The starting design is a 68-residue minibinder that rests its N-terminal loop and its first and fourth helices against a helical surface of the target, a DUF1474 family protein.

Target sequence: MNREIKDLFSDLKLLKDSFEDLKDSNGWHFDELYPYEPNHVLNKDELIGEGFSYHERRIHNNQMFDLFHLYIEQFDNIIEKFYEIEKASSENFGEESDDAKNSIKVAE

Starting design: RKKMSKESIVRLMVNLIIAKGGSESVIEALRASVDMSSEELKELHKKIAEERGEDFIYNYNFLMRRLE

In silico complex, binder last:
């Protein structure tokens, strides 16, 4: 029991590190790919430059999606394991110890 | 913007390979890449490009320029 909870907490901490990596990577890509102020109007040369970066922006966005998908899946797995621990704990508590059951059940 | 550690960059790249079903040998090599020579890195990048495409190599190199 305690070990299962410790393992799940460790998994959750590793997942948090993965999300922090994702955040940091996205921040660096955003700074490189969107260097202008929000209301900046692109001139002709800048507009052409945006065309040259289209492939890079598509690669990055696809990789972000792939990582989000993986990390949500890992998060779902951790949640499922917590549900399984909760269910097992409820079933063990509801069954009582074998000694207690044997003491109570006289006719069976 | 805070620079990324090599560990963080490698963890991100390992997860990209995992997300697309990459081989365990590529994953293990990526985890060891902090100690690789330039020639070993070139061979690793070649394997990644063959397996996942040139796109993975681009982002790896991009992030390595942000290494602390």
């Amino acid at each position: 029991m305690n070990r299962e909870i410790k393992d799940l907490f460790s998994d959750l901490k590793l997942l948090k590190d993965s999300f922090e990596d994702l955040k940091d990577s996205n921040g660096w890509h955003f700074d490189e790919l969107y260097p202008y102020e929000p209301n900046h109007v692109l001139n002709k040369d800048e507009l052409i430059g945006e065309g040259f970066s289209y492939h890079e922006r598509r690669i990055h966005n696809n990789q972000m999606f792939d990582l989000f998908h993986l990390y949500i899946e890992q998060f779902d797995n951790i949640i499922e394991k917590f549900y399984e621990i909760e269910k097992a704990s409820s079933e063990n508590f509801g069954e009582e110890s074998d000694d207690a059951k044997n003491s109570i059940k006289v006719a069976e | 913007r805070k620079k990324m550690s090599k560990e963080s960059i490698v963890r991100l790249m390992v997860n990209l390979i995992i997300a697309k079903g990459g081989s365990e040998s590529v994953i293990e090599a990526l985890r060891a890449s902090v100690d690789m020579s330039s020639e070993e890195l070139k061979e690793l990048h070649k394997k990644i490009a063959e397996e996942r495409g040139e796109d993975f190599i681009y982002n790896y190199n991009f992030l390595m320029r942000r290494l602390e």

The loop lies around target Trp28, helix 1 reaches target Asp21, Asp66 and Leu70, and helix 4 meets target Glu32 and Ile59. All structures and binding effects here are computed, not measured. Residues belong to the binder unless marked as the target's. Each round alters the parent sequence, the best design so far.

## Round 1

Problem: Does Arg1→His + Asn15→Val + Arg66→Ile weaken the interaction with the target?

Solution: Yes, predicted binding weakens greatly, and the parent stays. No reliable pose emerges. Plausibly, the binder misses the arginines' salt bridges to target Asp31 and Glu32, and Asn15's hydrogen bond to target Tyr71.

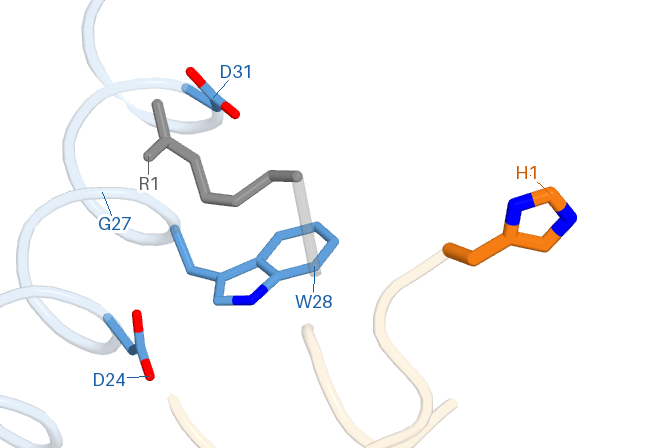
Arg1→His overlaid on the parent's pose, with the old side chain gray, the new one orange, and target Gly27, Trp28 and Asp31 blue. Only one of the repeated predictions is pictured each time, with dashes for its possible hydrogen bonds; the text follows the consensus of the predictions, so the two can differ.

## Round 2

Problem: Would you expect Arg1→Met + Glu51→Lys + Asn59→Gln to loosen the binder's hold?

Solution: No, the predicted hold is about the same, and the parent stays. Met1 keeps only the packing on target Trp28, while Gln59 gains a hydrogen bond to target Gln63, perhaps compensating. Position 51, in helix 3, makes no lasting contact.

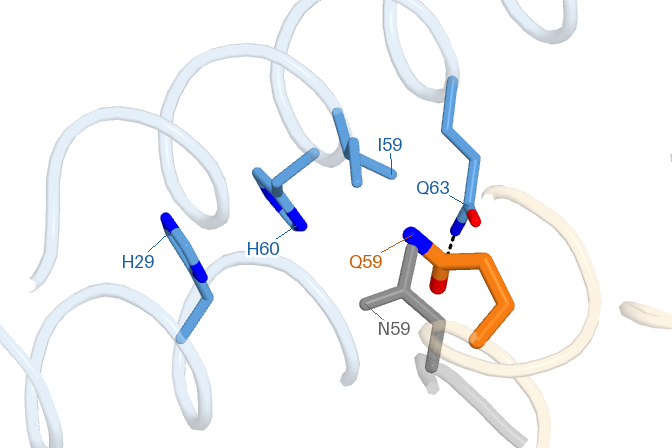
Asn59→Gln beside target His29, Ile59, His60 and Gln63.

## Round 3

Problem: Hypothetically, would Leu16→Arg + Asp55→Met + Phe62→Tyr make binding worse or better?

Solution: Much worse, by prediction, so the parent stays. The variant cannot be placed with confidence. Leu16 lies against target Gln63 and Leu67, where a long, charged arginine may fit poorly, but either helix 4 replacement could also be responsible.

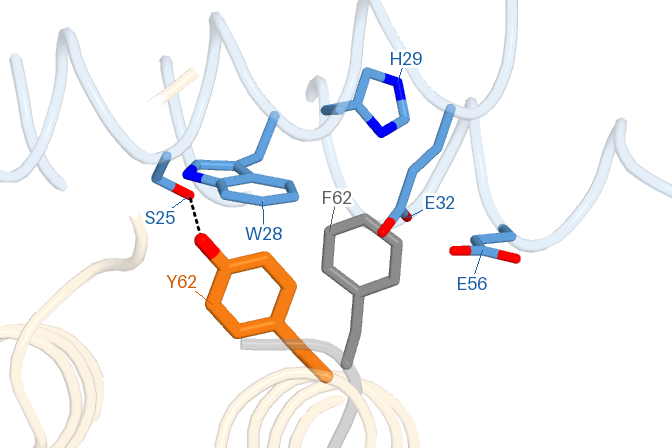
Phe62→Tyr beside target Trp28, His29 and Glu32.

## Round 4

Problem: Does Arg1→Phe + Lys3→Leu + Ala19→Phe weaken the interaction?

Solution: Yes, the modelled interaction weakens sharply, and the parent stays. With no dependable pose, explanations are tentative. The loop loses positive charge near target Asp31, and phenylalanine may crowd the spot where Ala19 meets target Asp66 and Leu70.

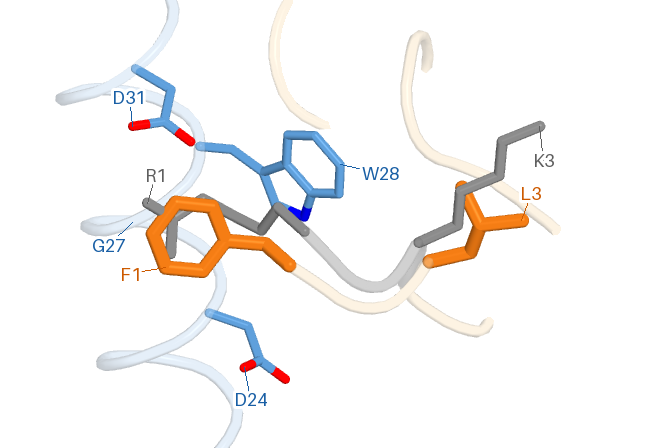
Arg1→Phe + Lys3→Leu beside target Gly27, Trp28 and Asp31.

## Round 5

Problem: Would you expect Met4→Phe + Lys20→Arg + Arg66→His to loosen the hold?

Solution: No, the predicted hold tightens, and this becomes the parent sequence. Phe4 and His66 both set rings against target Trp28, which may favor aromatic neighbors. His66 exchanges a salt bridge with target Glu32 for packing and a hydrogen bond, while Arg65 takes up the bridge. Arg20 preserves the charge pairing with target Asp66. No replacement can be credited alone.

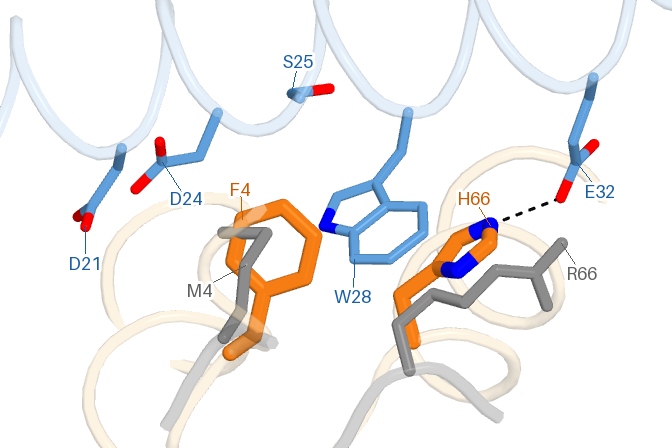
Met4→Phe + Arg66→His beside target Asp24, Ser25, Trp28 and Glu32.

## Round 6

Problem: Hypothetically, would Ser8→His + Ala19→His + His66→Leu make binding worse or better?

Solution: Far worse in the prediction, so the parent stays. No trustworthy pose results. Histidine may be too bulky for these small helix 1 positions, and leucine cannot reproduce His66's hydrogen bond to target Glu32.

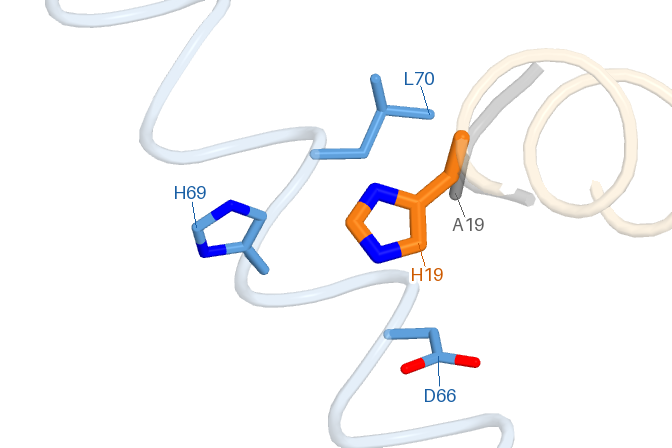
Ala19→His beside target Asp66, His69 and Leu70.

## Round 7

Problem: Does Lys3→Leu + Phe4→Asn + Ser8→Arg weaken the interaction?

Solution: Yes, it is predicted to weaken greatly, and the parent stays. Arg8 forms salt bridges with target Asp21 and Asp24, but loop positions 1, 3 and 4 all release target Trp28. The new charge pairs apparently cannot make up for that packing.

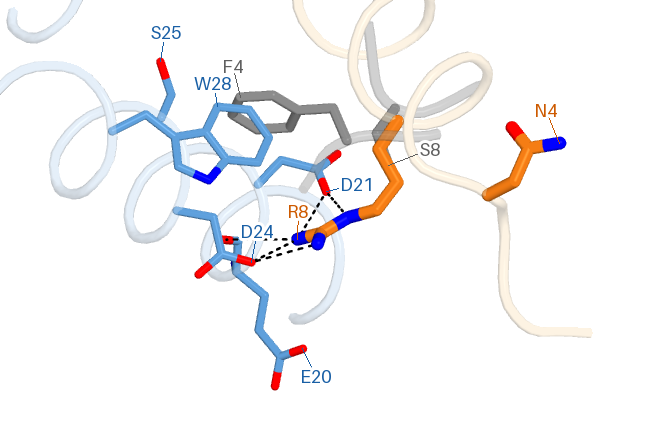
Ser8→Arg + Phe4→Asn beside target Glu20, Asp21, Asp24 and Trp28.

## Round 8

Problem: Would you expect Ile18→Tyr + Phe62→Tyr + Arg65→Thr to loosen the hold?

Solution: Yes, the computed hold loosens sharply, and the parent stays. Tyr18 still touches target Leu70, and Tyr62 adds hydrogen bonds to target Glu32 and the nearby backbone. However, Thr65 loses the salt bridge to that glutamate. This loss, or the cost of burying a hydroxyl, may outweigh the new bonds.

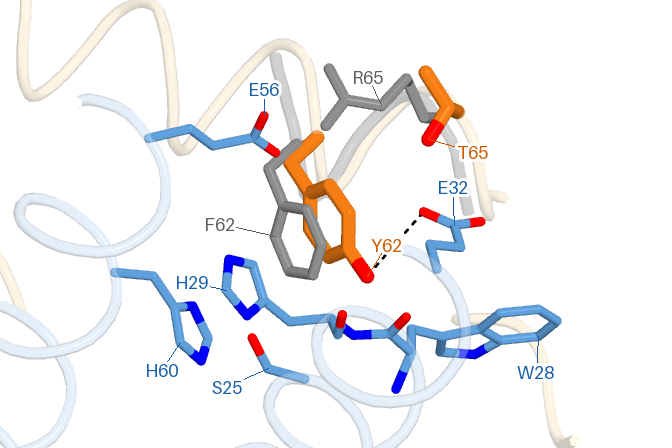
Phe62→Tyr + Arg65→Thr beside target Trp28, His29 and Glu32.

## Round 9

Problem: Hypothetically, would Val26→Asp + Leu41→Phe + Glu54→Pro make binding worse or better?

Solution: Much better, by prediction, and this becomes the parent sequence. These positions, in helices 2, 3 and 4, have no lasting target contact before or after. Elsewhere, Arg20 gains packing on target Gln63, and Tyr58 on target His60. The helices may settle differently, but the contacts do not explain so large a gain.

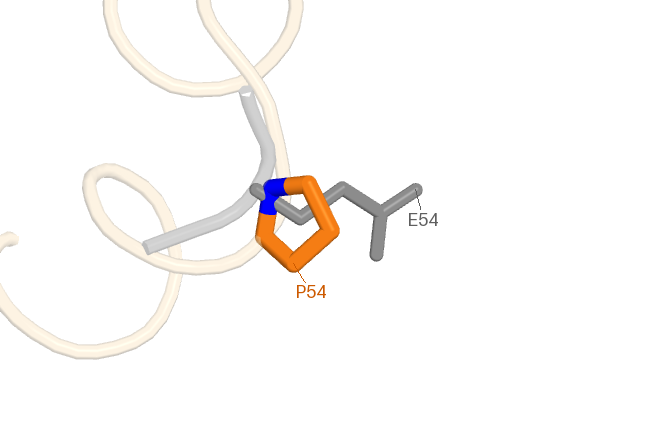
Glu54→Pro, with no target residue near enough to draw.

## Round 10

Problem: Does Phe4→Met + Asn59→Gln + His66→Arg weaken the interaction?

Solution: Yes, predicted binding falls steeply, and the parent stays. Gln59 hydrogen-bonds to target Gln63 and Arg66 pairs with target Glu32, but Met4 and Lys3 both lose target Trp28. A less securely seated loop may be the cost.

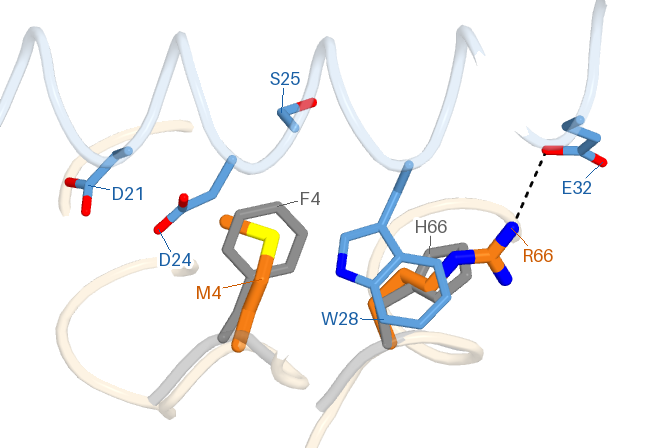
Phe4→Met + His66→Arg beside target Ser25, Trp28 and Glu32.

## Round 11

Problem: Would you expect Leu16→Val + Arg20→Tyr + Asp55→Phe to loosen the hold?

Solution: Yes, the modelled hold loosens greatly, and the parent stays. Val16 keeps leucine's partners, but Tyr20 trades the salt bridge with target Asp66 for a hydrogen bond and packing, probably a poorer match for a carboxylate. Phe55 loses a backbone hydrogen bond to target Gln63, and Ala19 leaves target Asp66 and Leu70.

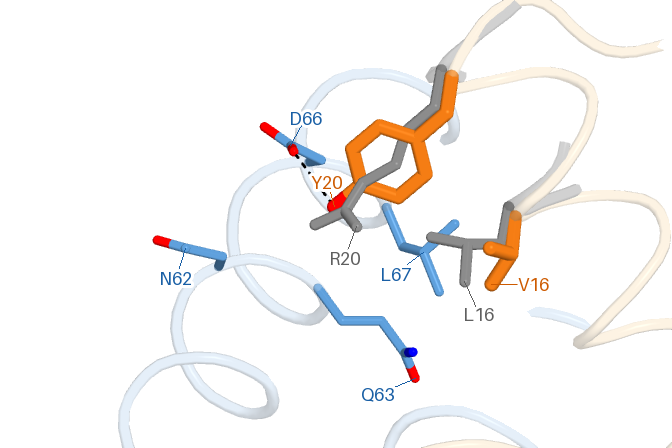
Arg20→Tyr + Leu16→Val beside target Gln63, Asp66 and Leu67.

## Round 12

Problem: Hypothetically, would Ile18→Lys + Arg20→Lys + His66→Arg make binding worse or better?

Solution: Worse, as computed, so the parent stays. Lys18 only grazes target Leu70, Lys20 keeps its salt bridge but leaves target Gln63, and Arg66 pairs with target Glu32 without histidine's packing. Together these suggest a looser fit.

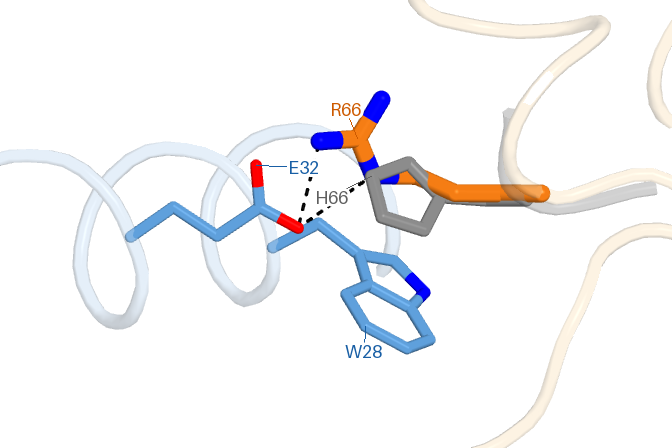
His66→Arg beside target Trp28 and Glu32.

## Round 13

Problem: Does Arg11→Tyr + Ile18→Met + His66→Ile weaken the interaction?

Solution: Yes, the predicted interaction is far weaker, and the parent stays. Tyr11 gives up a salt bridge with target Asp21 for a hydrogen bond to target Ser18. Met18 loses target Leu70, and Ile66 loses target Glu32. The binder shifts, perhaps because both contacting helices lose anchors.

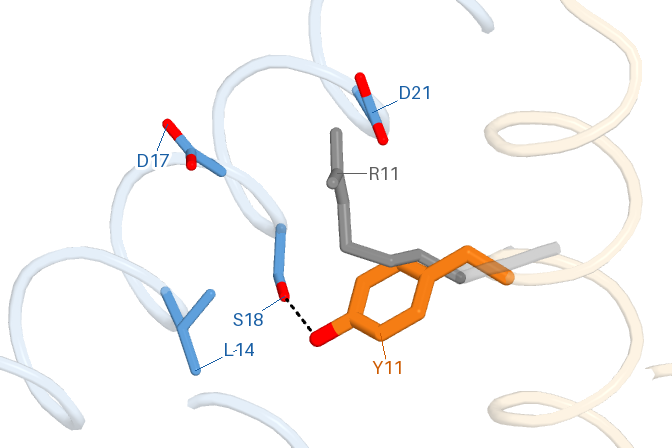
Arg11→Tyr beside target Asp17, Ser18 and Asp21.

## Round 14

Problem: Would you expect Arg1→Ile + Lys2→Phe + Phe4→His to loosen the hold?

Solution: Yes, a much looser hold is predicted, and the parent stays. His4 retains phenylalanine's partners, but Ile1 loses target Gly27, Trp28 and Asp31. Phe2 touches target Trp28 without the former backbone hydrogen bond. The loop seems to need polar anchoring as well as packing.

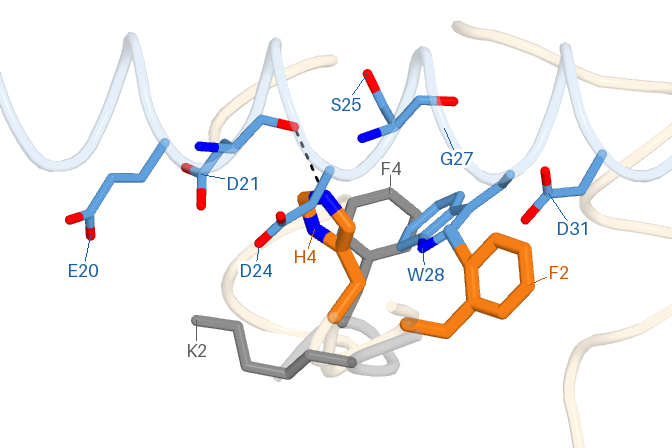
Phe4→His + Lys2→Phe beside target Asp24, Ser25, Trp28 and Asp31.

## Round 15

Problem: Hypothetically, would Met13→Leu + Leu16→Gln + His66→Arg make binding worse or better?

Solution: Worse, by prediction, so the parent stays. Position 13 remains off the interface. Gln16 still meets target Gln63 and Leu67, though its polar amide may suit the leucine poorly. Arg66 again swaps histidine's packing and hydrogen bond with target Glu32 for a salt bridge.

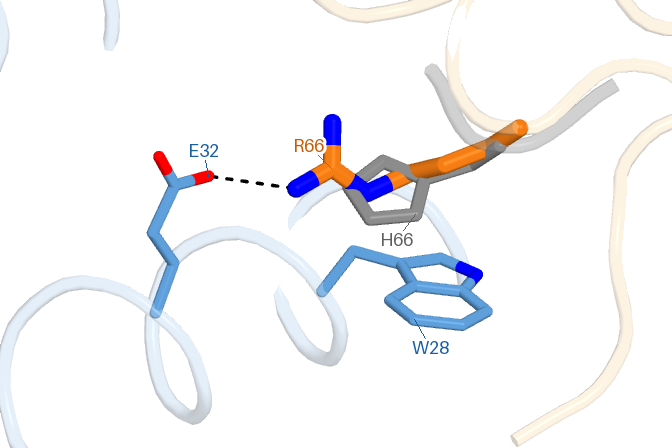
His66→Arg beside target Trp28 and Glu32.

## Round 16

Problem: Does Lys2→Arg + Asn15→His + Phe62→Trp weaken the interaction?

Solution: Yes, computed binding weakens greatly, and the parent stays. His15 preserves contacts with target Leu70 and Tyr71, but Arg2 loses the backbone hydrogen bond to target Trp28, and Trp62 loses target Glu32. The larger ring may unsettle this patch.

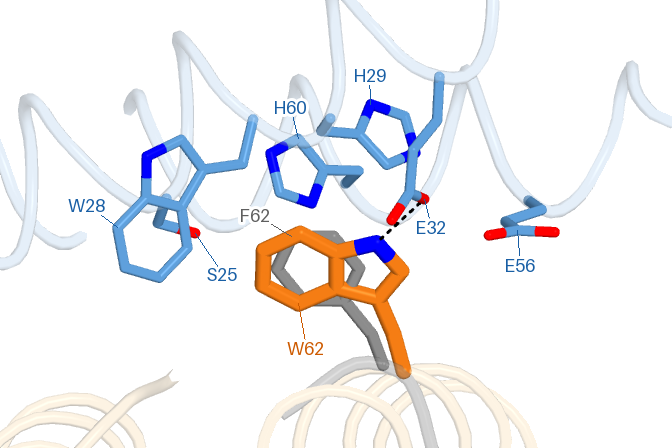
Phe62→Trp beside target Trp28, His29, Glu32 and His60.

## Round 17

Problem: Would you expect Phe4→Met + Arg20→Lys + Asn59→Gln to loosen the hold?

Solution: No, the predicted hold is essentially unchanged, and the parent stays. Met4 still touches target Trp28, Lys20 pairs with target Asp66, and Gln59 rests on target Gln63. Round 10 shares the replacements at positions 4 and 59, which casts suspicion on its His66→Arg.

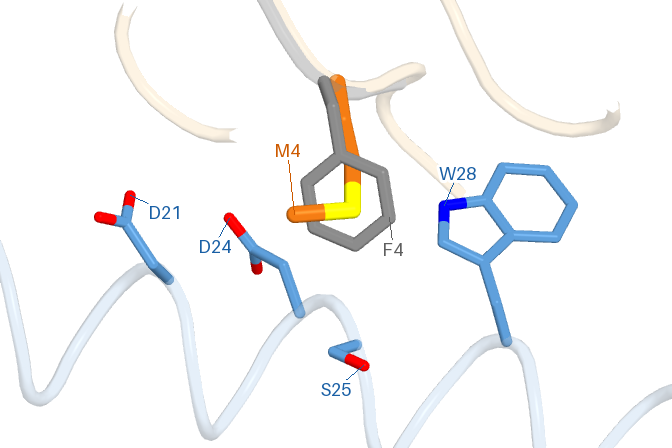
Phe4→Met beside target Asp24, Ser25 and Trp28.

## Round 18

Problem: Hypothetically, would Phe4→Met + Ile17→Met + His66→Arg make binding worse or better?

Solution: Worse, as modelled, so the parent stays. Position 17 makes no lasting contact, and Met4 merely brushes the target. Arg66 pairs with target Glu32, but Lys3 leaves target Trp28, as in every round containing His66→Arg. Histidine may therefore help seat the loop.

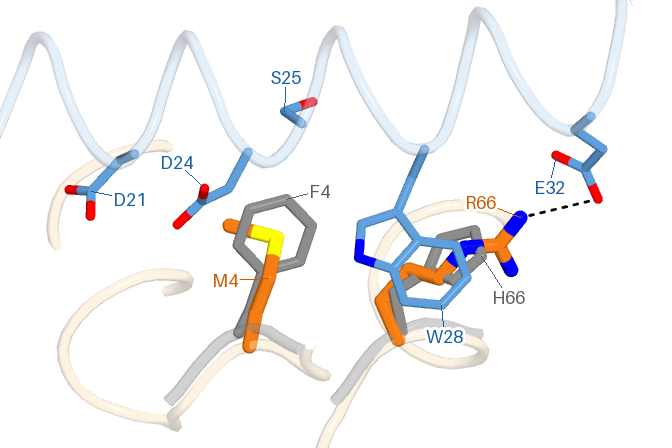
Phe4→Met + His66→Arg beside target Ser25, Trp28 and Glu32.

## What this target wants

The best design comes from round 9 and is predicted to bind far better than the start. It carries Met4→Phe + Lys20→Arg + Val26→Asp + Leu41→Phe + Glu54→Pro + Arg66→His.

Final design: RKKFSKESIVRLMVNLIIARGGSESDIEALRASVDMSSEEFKELHKKIAEERGPDFIYNYNFLMRHLE

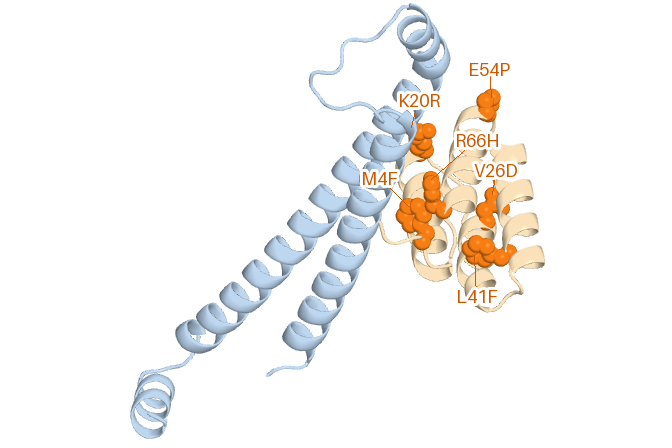
The final complex, with the target pale blue, the binder pale orange, and side chains that differ from the start as orange spheres.

Because replacements come in groups, preferences at single positions are inferences. The predictions favor enclosing target Trp28 with loop residues 1 to 4, Phe62 and His66. Position 4 suits phenylalanine, with methionine tolerated alongside His66.

They also favor positive side chains at 11, 20 and 65, facing target Asp21, Asp66 and Glu32 respectively. Helix 1 fares best with compact hydrogen-bonding residues at 8 and 15, hydrophobic ones at 16 and 18, and alanine at 19. Asp26, Phe41 and Pro54 are worth keeping together, although they lie off the interface.

The predictions discourage bulky rings at 19, larger aromatics at 62, arginine or aliphatic residues at 66, and new polar contacts gained at the expense of packing around target Trp28.